Q: How does an antibody grip a surface where charged side chains sit among aromatic and aliphatic ones? That is the problem posed by this site on a plasmid stabilization protein from Dyadobacter.

Target: MKYEYTNAFIKDVKKSSSEVQSQIKNLIEEIKVVDRLVDIPNVKKMKGFSNAFRIRLGEYRVGVLWEDEKLALARMLHRREIYRYFP

Starting Fv: VH: QVQLVQSGGEVKKPGASVKVSCKASGYDDDDHTISWVRQAPGQGLEWMGWIFELLTDQNYEQKFQGRVTMTTDTSTGTAYMELRSLTSDDTAVYYCARSPLMYIVDPGDPDDGVWGQGTTVTVSS VL: DIQLTQSPDSLAVSLGERATINCKSSQSLDYKMTDYTYLAWYQQKPGQPPKLLIYWAKKRASGVPDRFSGSGSGTDFTLTISSLQAEDVAVYYCQQLKFGEYTFGGGTKVDIK

Predicted structure:
Amino acid sequence: MKYEYTNAFIKDVKKSSSEVQSQIKNLIEEIKVVDRLVDIPNVKKMKGFSNAFRIRLGEYRVGVLWEDEKLALARMLHRREIYRYFP
Amino acid sequence: QVQLVQSGGEVKKPGASVKVSCKASGYDDDDHTISWVRQAPGQGLEWMGWIFELLTDQNYEQKFQGRVTMTTDTSTGTAYMELRSLTSDDTAVYYCARSPLMYIVDPGDPDDGVWGQGTTVTVSS
Amino acid sequence: DIQLTQSPDSLAVSLGERATINCKSSQSLDYKMTDYTYLAWYQQKPGQPPKLLIYWAKKRASGVPDRFSGSGSGTDFTLTISSLQAEDVAVYYCQQLKFGEYTFGGGTKVDIK
């Protein structure tokens, strides 16, 4: 699957622990090998948004945008913060 | 001010490999991608891929899948691009660039559009 | 795959006159959720690496003279040099940044007439 990072996501990940960064690396490997958004483990659509989804990663959520067959990794936030700042 | 300094030009035979280095000088951070772009003589620009040091991640253009490897050395702040199984069609100037280019949701810093000076690779028998 | 078609391939313009370069994408470069358009323009002088001029189709990069302007959205884009200077002799490239192959246009050579 095609994907890219955003600047905000990179900043979120850089502030996180090495354990969280390792979990993100594993998620990226899963994204690389799937063909469809629905095949990403623990993905759900953000209510009220057509192109916004979140992926569960322990206590964190990866906010993603989907447009034109490309996944943009937009945010990585704690589960209590994702709905305030993403999308 | 960040500058990208690349290794010197190389002459290779068909079937060989080349490894080009790209070293950041000045302030450097591991949260930027390095893109590799080449330009054949008298031709336009061709994007090859990017590498992202923070997550140890790479993305290659389909044309180069299986022939290219991009790596980093965090101890020296150096990115590398290795291209294998060279042919005369690989004769080009190879550039590294600190990428501003992936800002779908959130604007990046446009001053990150720094390019290396280029490395000429000539493939001839 | 995305194609970017630049026109013309070359043009010659008198000093102080307007130069106009077009770039056409096979698919829209607008991103509906951000209202940004993911098209960049670069200037490349002989023996030098490319230099970023314009990003998001219309925004000038830092230090770029205001005689350079970008316009367009969707699939059709224009780079304009309002008053050509001698130092503007170069090849100009558009690049799309919405789709993963980050395609460049074929280039437009600008010379003094």

A: It has to cover greasy patches while giving polar groups partners. The structures and outcomes here are model predictions, so experiments might show different binding effects. Numbering is sequential along each chain; binder residues are marked heavy or light, and unmarked ones are the target's.

Q: What do heavy L54Q in CDR-H2 and heavy M102Y in CDR-H3 do?

A: They come out behind the start, our reference, in the prediction. Heavy L54 lies against V13 and K14, and heavy M102 against E4, but the variant has no reliable pose. A polar amide may suit the leucine's greasy spot poorly, though either substitution could be responsible.

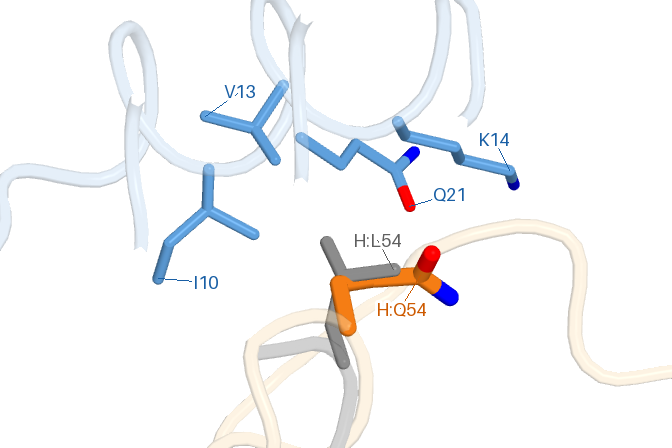
Heavy L54Q near I10, V13 and K14, with the old side chain gray, the new orange and target residues blue. Dashes in these pictures mark polar contacts in a single prediction; the text goes by what most predictions agree on, which may be fewer bonds.

Q: And light Y31I in CDR-L1?

A: It ties in silico, so the reference stays. The tyrosine rests on L65 and E67, whereas isoleucine only grazes E67, suggesting that the ring's packing is dispensable here.

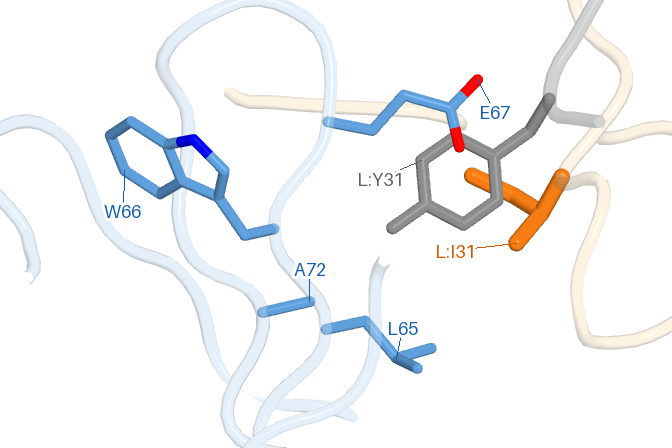
Light Y31I beside target L65 and E67.

Q: What about heavy D31Y in CDR-H1 with heavy D57G in CDR-H2?

A: The pair underperforms in silico. Heavy D31 touches I10 and K14, while heavy D57 hydrogen-bonds to Y3 and Y5 and forms a salt bridge with K32. The variant cannot be placed with confidence. Glycine cannot supply that side-chain network, a plausible cause that this round does not isolate.

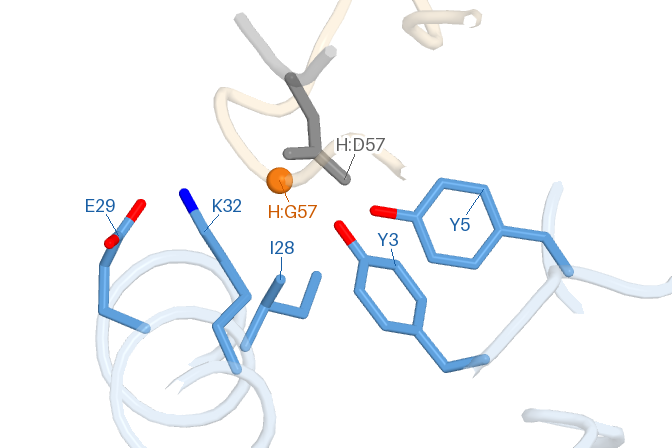
Heavy D57G near target Y3, Y5 and K32.

Q: How do heavy G113N in CDR-H3 and light F99D in CDR-L3 fare?

A: They come out ahead in the prediction and enter the reference. Heavy 113 has no lasting target contact either way. Light 99 trades packing against D68 for glancing contacts with K2, E4 and K70, and an acid may suit those lysines. Elsewhere, some CDR-H3 packing and the salt bridge from light K98 to E67 disappear, so contacts explain the gain only partly.

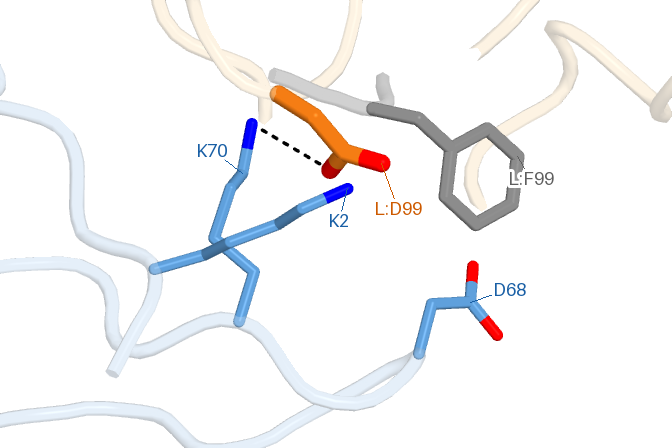
Light F99D among target K2, D68 and K70.

Q: Next, heavy D29Y in CDR-H1 with heavy D57W?

A: That falls far behind in the prediction. Heavy D29 only brushes K14 in the reference, whereas heavy D57 holds Y3, Y5 and K32 despite the like charge of nearby E29. No dependable pose emerges, and heavy 57 seems to have more to lose.

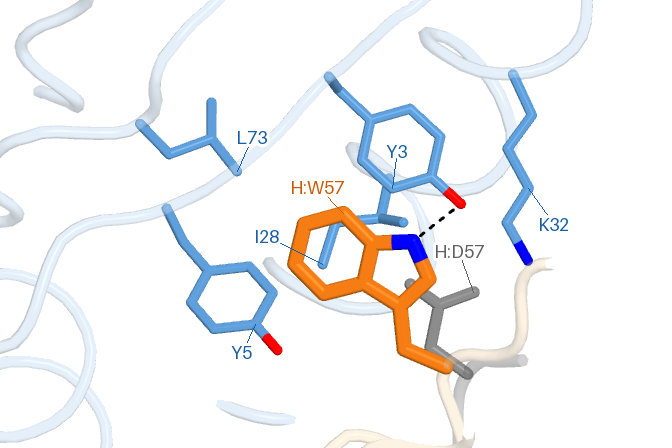
Heavy D57W with target Y3, Y5, I28 and K32.

Q: And heavy D57W alone?

A: It also underperforms badly in silico, with no trustworthy pose, so this substitution suffices. A bulky, neutral indole presumably cannot replace a small carboxylate linking two tyrosines and a lysine.

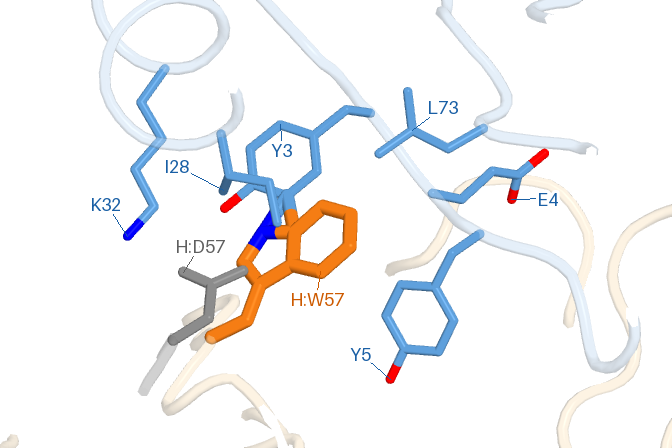
Heavy D57W near target Y3, E4, Y5 and K32.

Q: What of heavy Y103W in CDR-H3 with light Y102F in CDR-L3?

A: The prediction is about level, and neither is kept. Heavy 103 leaves Y5 and T6 and just reaches N7. Light 102 loses its hydroxyl and its hydrogen bond to E4, which seems expendable unless the substitutions offset each other.

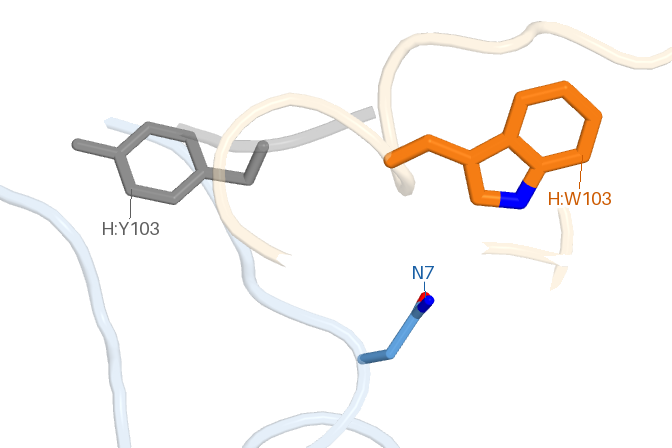
Heavy Y103W near target N7, with the old binder laid onto the new pose.

Q: What happens with heavy L54Y?

A: It comes out far behind in the prediction. The leucine sits against K14, and with tyrosine the complex has no convincing arrangement. This spot on the helix may want a compact hydrophobe, which would also fit the glutamine round.

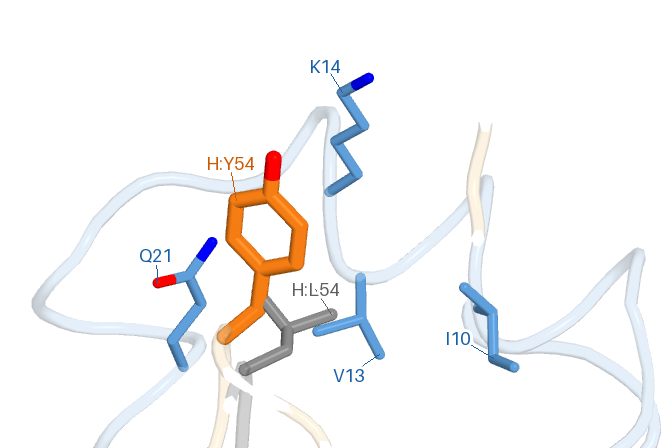
Heavy L54Y beside target I10, V13, K14 and Q21.

Q: How about heavy Y103I with light M33L in CDR-L1?

A: Together they outperform the reference in silico and are carried forward. Light 33 keeps L65 and exchanges N51 for E67. Heavy 103 gives up its contacts with Y5 and T6, heavy M102 settles onto Y5, and light Y102 loses its bond to E4. Local repacking may help, but neither substitution can be credited alone.

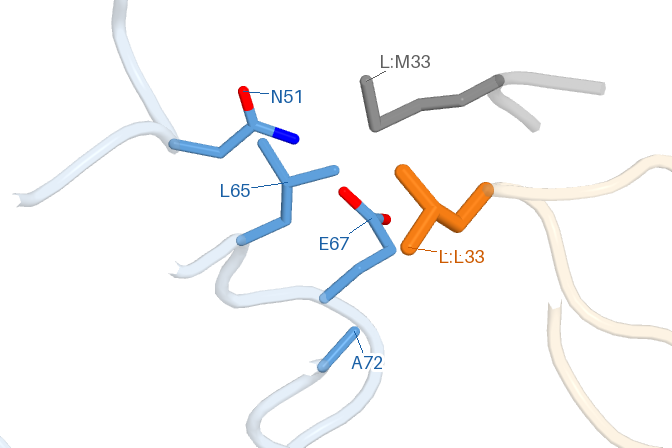
Light M33L near target N51, L65 and E67.

Q: And heavy I104P in CDR-H3 with light D30L in CDR-L1?

A: They underperform by a wide margin in silico. Heavy I104 packs against E4, whereas proline only skims E4, Y5 and N7. Light 30 hardly meets D68 in either form. Proline may distort the loop, and a new salt bridge from light D99 to K2 does not rescue the pair.

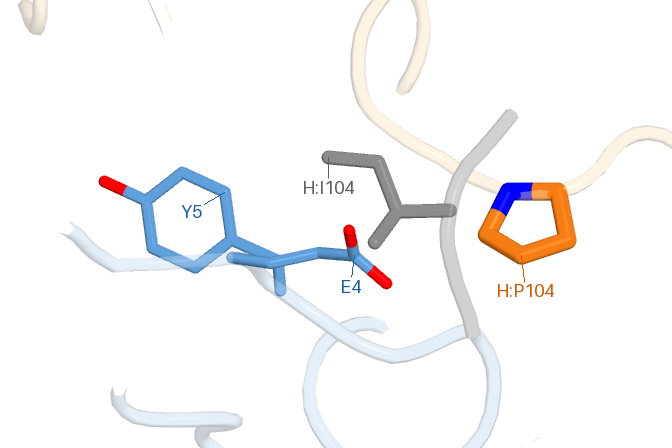
Heavy I104P near target E4 and Y5, with the old binder laid onto the new pose.

Q: What do heavy F52L and heavy Q58T, both in CDR-H2, bring?

A: This variant comes out ahead in the prediction and becomes the reference. Heavy 52 keeps Y5 but releases I10. Heavy 58 retains its hydrogen bond to K32, made through its backbone, and heavy D106 stops packing against N7. These contacts do not explain the improvement.

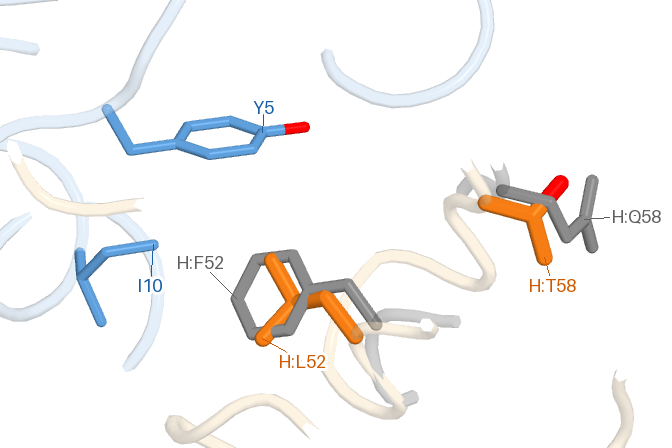
Heavy F52L and heavy Q58T with target Y5 and I10.

Q: What about heavy L55Y in CDR-H2 with heavy I103M?

A: The prediction puts them far behind. In the reference, heavy L55 nestles among Y5, I24 and K25, and heavy I103 now lies on Y5 and pairs with it backbone to backbone. The variant's placement is uncertain. Tyrosine may overfill the leucine's niche, though methionine could contribute.

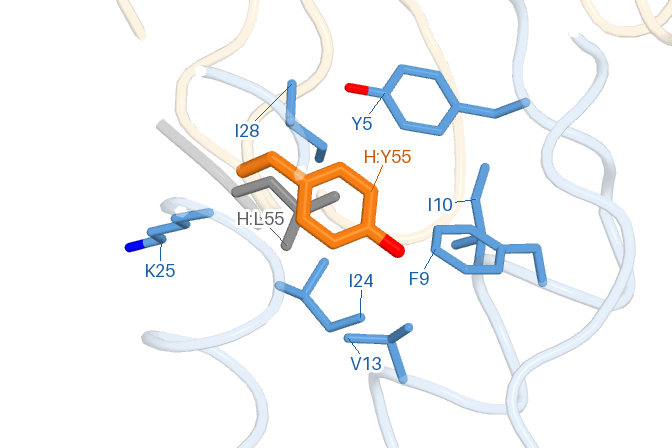
Heavy L55Y among target Y5, I24 and K25.

Q: And heavy L55E by itself?

A: It underperforms severely in silico, again without a credible pose. Although K25 is close, burying a carboxylate against Y5 and I24 is probably costly. Both rounds at heavy 55 fit a need for a medium-sized nonpolar side chain.

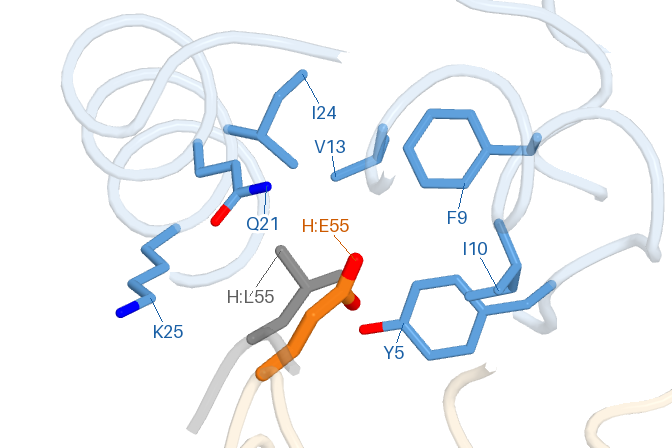
Heavy L55E near target Y5, I24 and K25, with the variant laid onto the earlier pose.

Q: How do heavy D57E and heavy I103V compare with the reference?

A: They land far behind in the prediction. Glutamate still hydrogen-bonds to Y3 and Y5 but loses the K32 salt bridge. Valine scarcely reaches Y5 and lacks the backbone pairing, and heavy D106 loses a backbone bond to N7. One methylene more or less may upset the geometry, though the two effects cannot be separated.

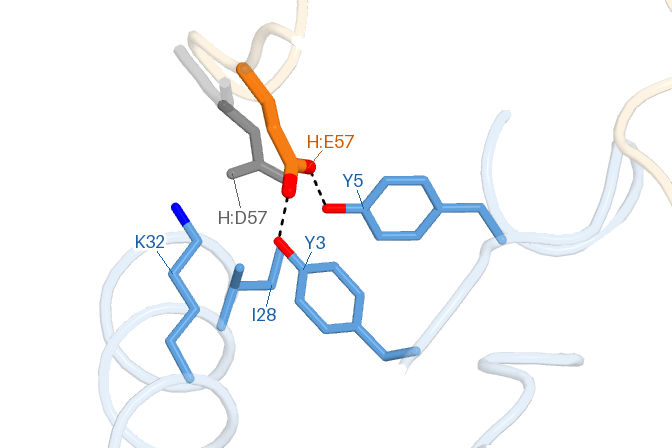
Heavy D57E beside target Y3, Y5 and K32.

Q: What follows from heavy W50R in CDR-H2 with light D99Y?

A: The combination underperforms in silico. Heavy 50 stays at the fringe of Y3 and Y5, while light 99 shifts its faint contacts from K2, E4 and K70 to D68 and K70. Heavy I103 and light K98 even gain packing. Adding a cation and removing an acid may be unfavorable near the target's lysines, but the contacts leave this open.

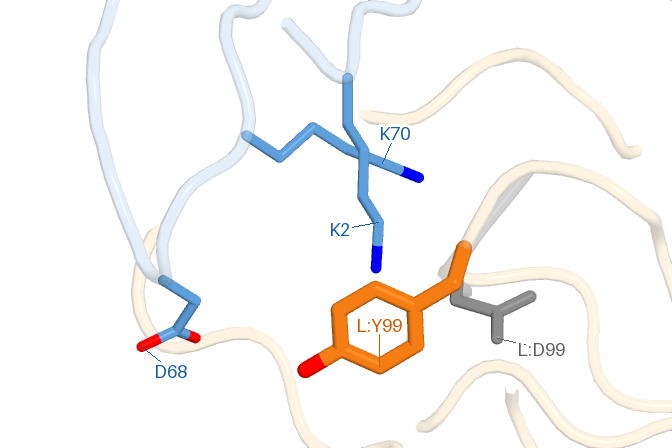
Light D99Y near target K2, D68 and K70.

Q: And heavy I104D?

A: It outperforms the reference in silico and is kept. Isoleucine leans on T6 and N7; aspartate keeps T6 and hydrogen-bonds to the N7 backbone. Heavy D106 loses its bond to N7, but heavy L101 gains Y5, heavy M102 gains I10 and heavy I103 gains E4. A polar anchor, which proline's side chain cannot offer, may seat the loop more closely.

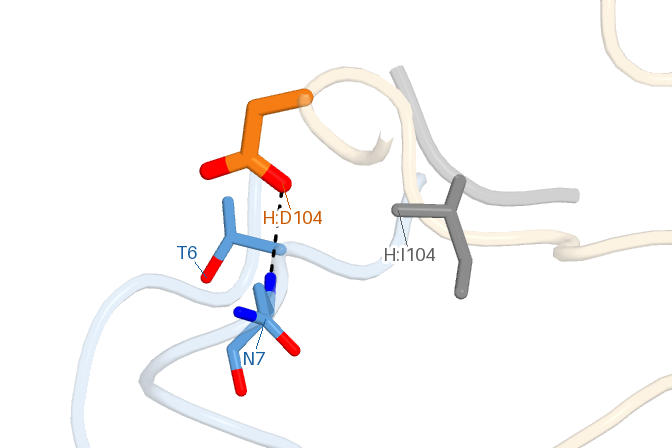
Heavy I104D near target T6 and N7, with the old binder laid onto the new pose.

Q: Which design is best overall?

A: That last one, which comes out far ahead of the start in the prediction, with a confidently modelled interface. It carries heavy F52L, Q58T, Y103I, I104D and G113N, plus light M33L and F99D.

Final Fv: VH: QVQLVQSGGEVKKPGASVKVSCKASGYDDDDHTISWVRQAPGQGLEWMGWILELLTDTNYEQKFQGRVTMTTDTSTGTAYMELRSLTSDDTAVYYCARSPLMIDVDPGDPDDNVWGQGTTVTVSS VL: DIQLTQSPDSLAVSLGERATINCKSSQSLDYKLTDYTYLAWYQQKPGQPPKLLIYWAKKRASGVPDRFSGSGSGTDFTLTISSLQAEDVAVYYCQQLKDGEYTFGGGTKVDIK

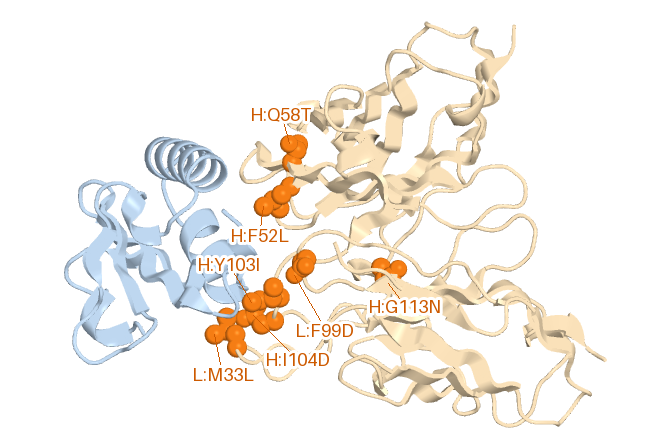
The final complex, target pale blue and binder pale orange, with side chains that differ from the start as orange spheres.

Q: So what does this target want from a binder?

A: The predictions favor compact hydrophobes beside well-placed acids. Single substitutions give the clearest support to leucine at heavy 54 against I10, V13 and K14, leucine at heavy 55 against Y5, I24 and K25, aspartate at heavy 57 linking Y3, Y5 and K32, and aspartate at heavy 104 at the N7 backbone.

Around them, nonpolar heavy L52, L101 and M102 cover Y5, and heavy I103 pairs with its backbone. Heavy D30 and D31 form salt bridges with K14, light D99 forms one with K2, and light L33 covers L65 and E67.

The predictions disfavor large rings at heavy 54 or 57 and an acid at heavy 55. Tyrosine at heavy 55, glycine or glutamate at heavy 57 and proline at heavy 104 also look risky, though each appears only alongside another substitution.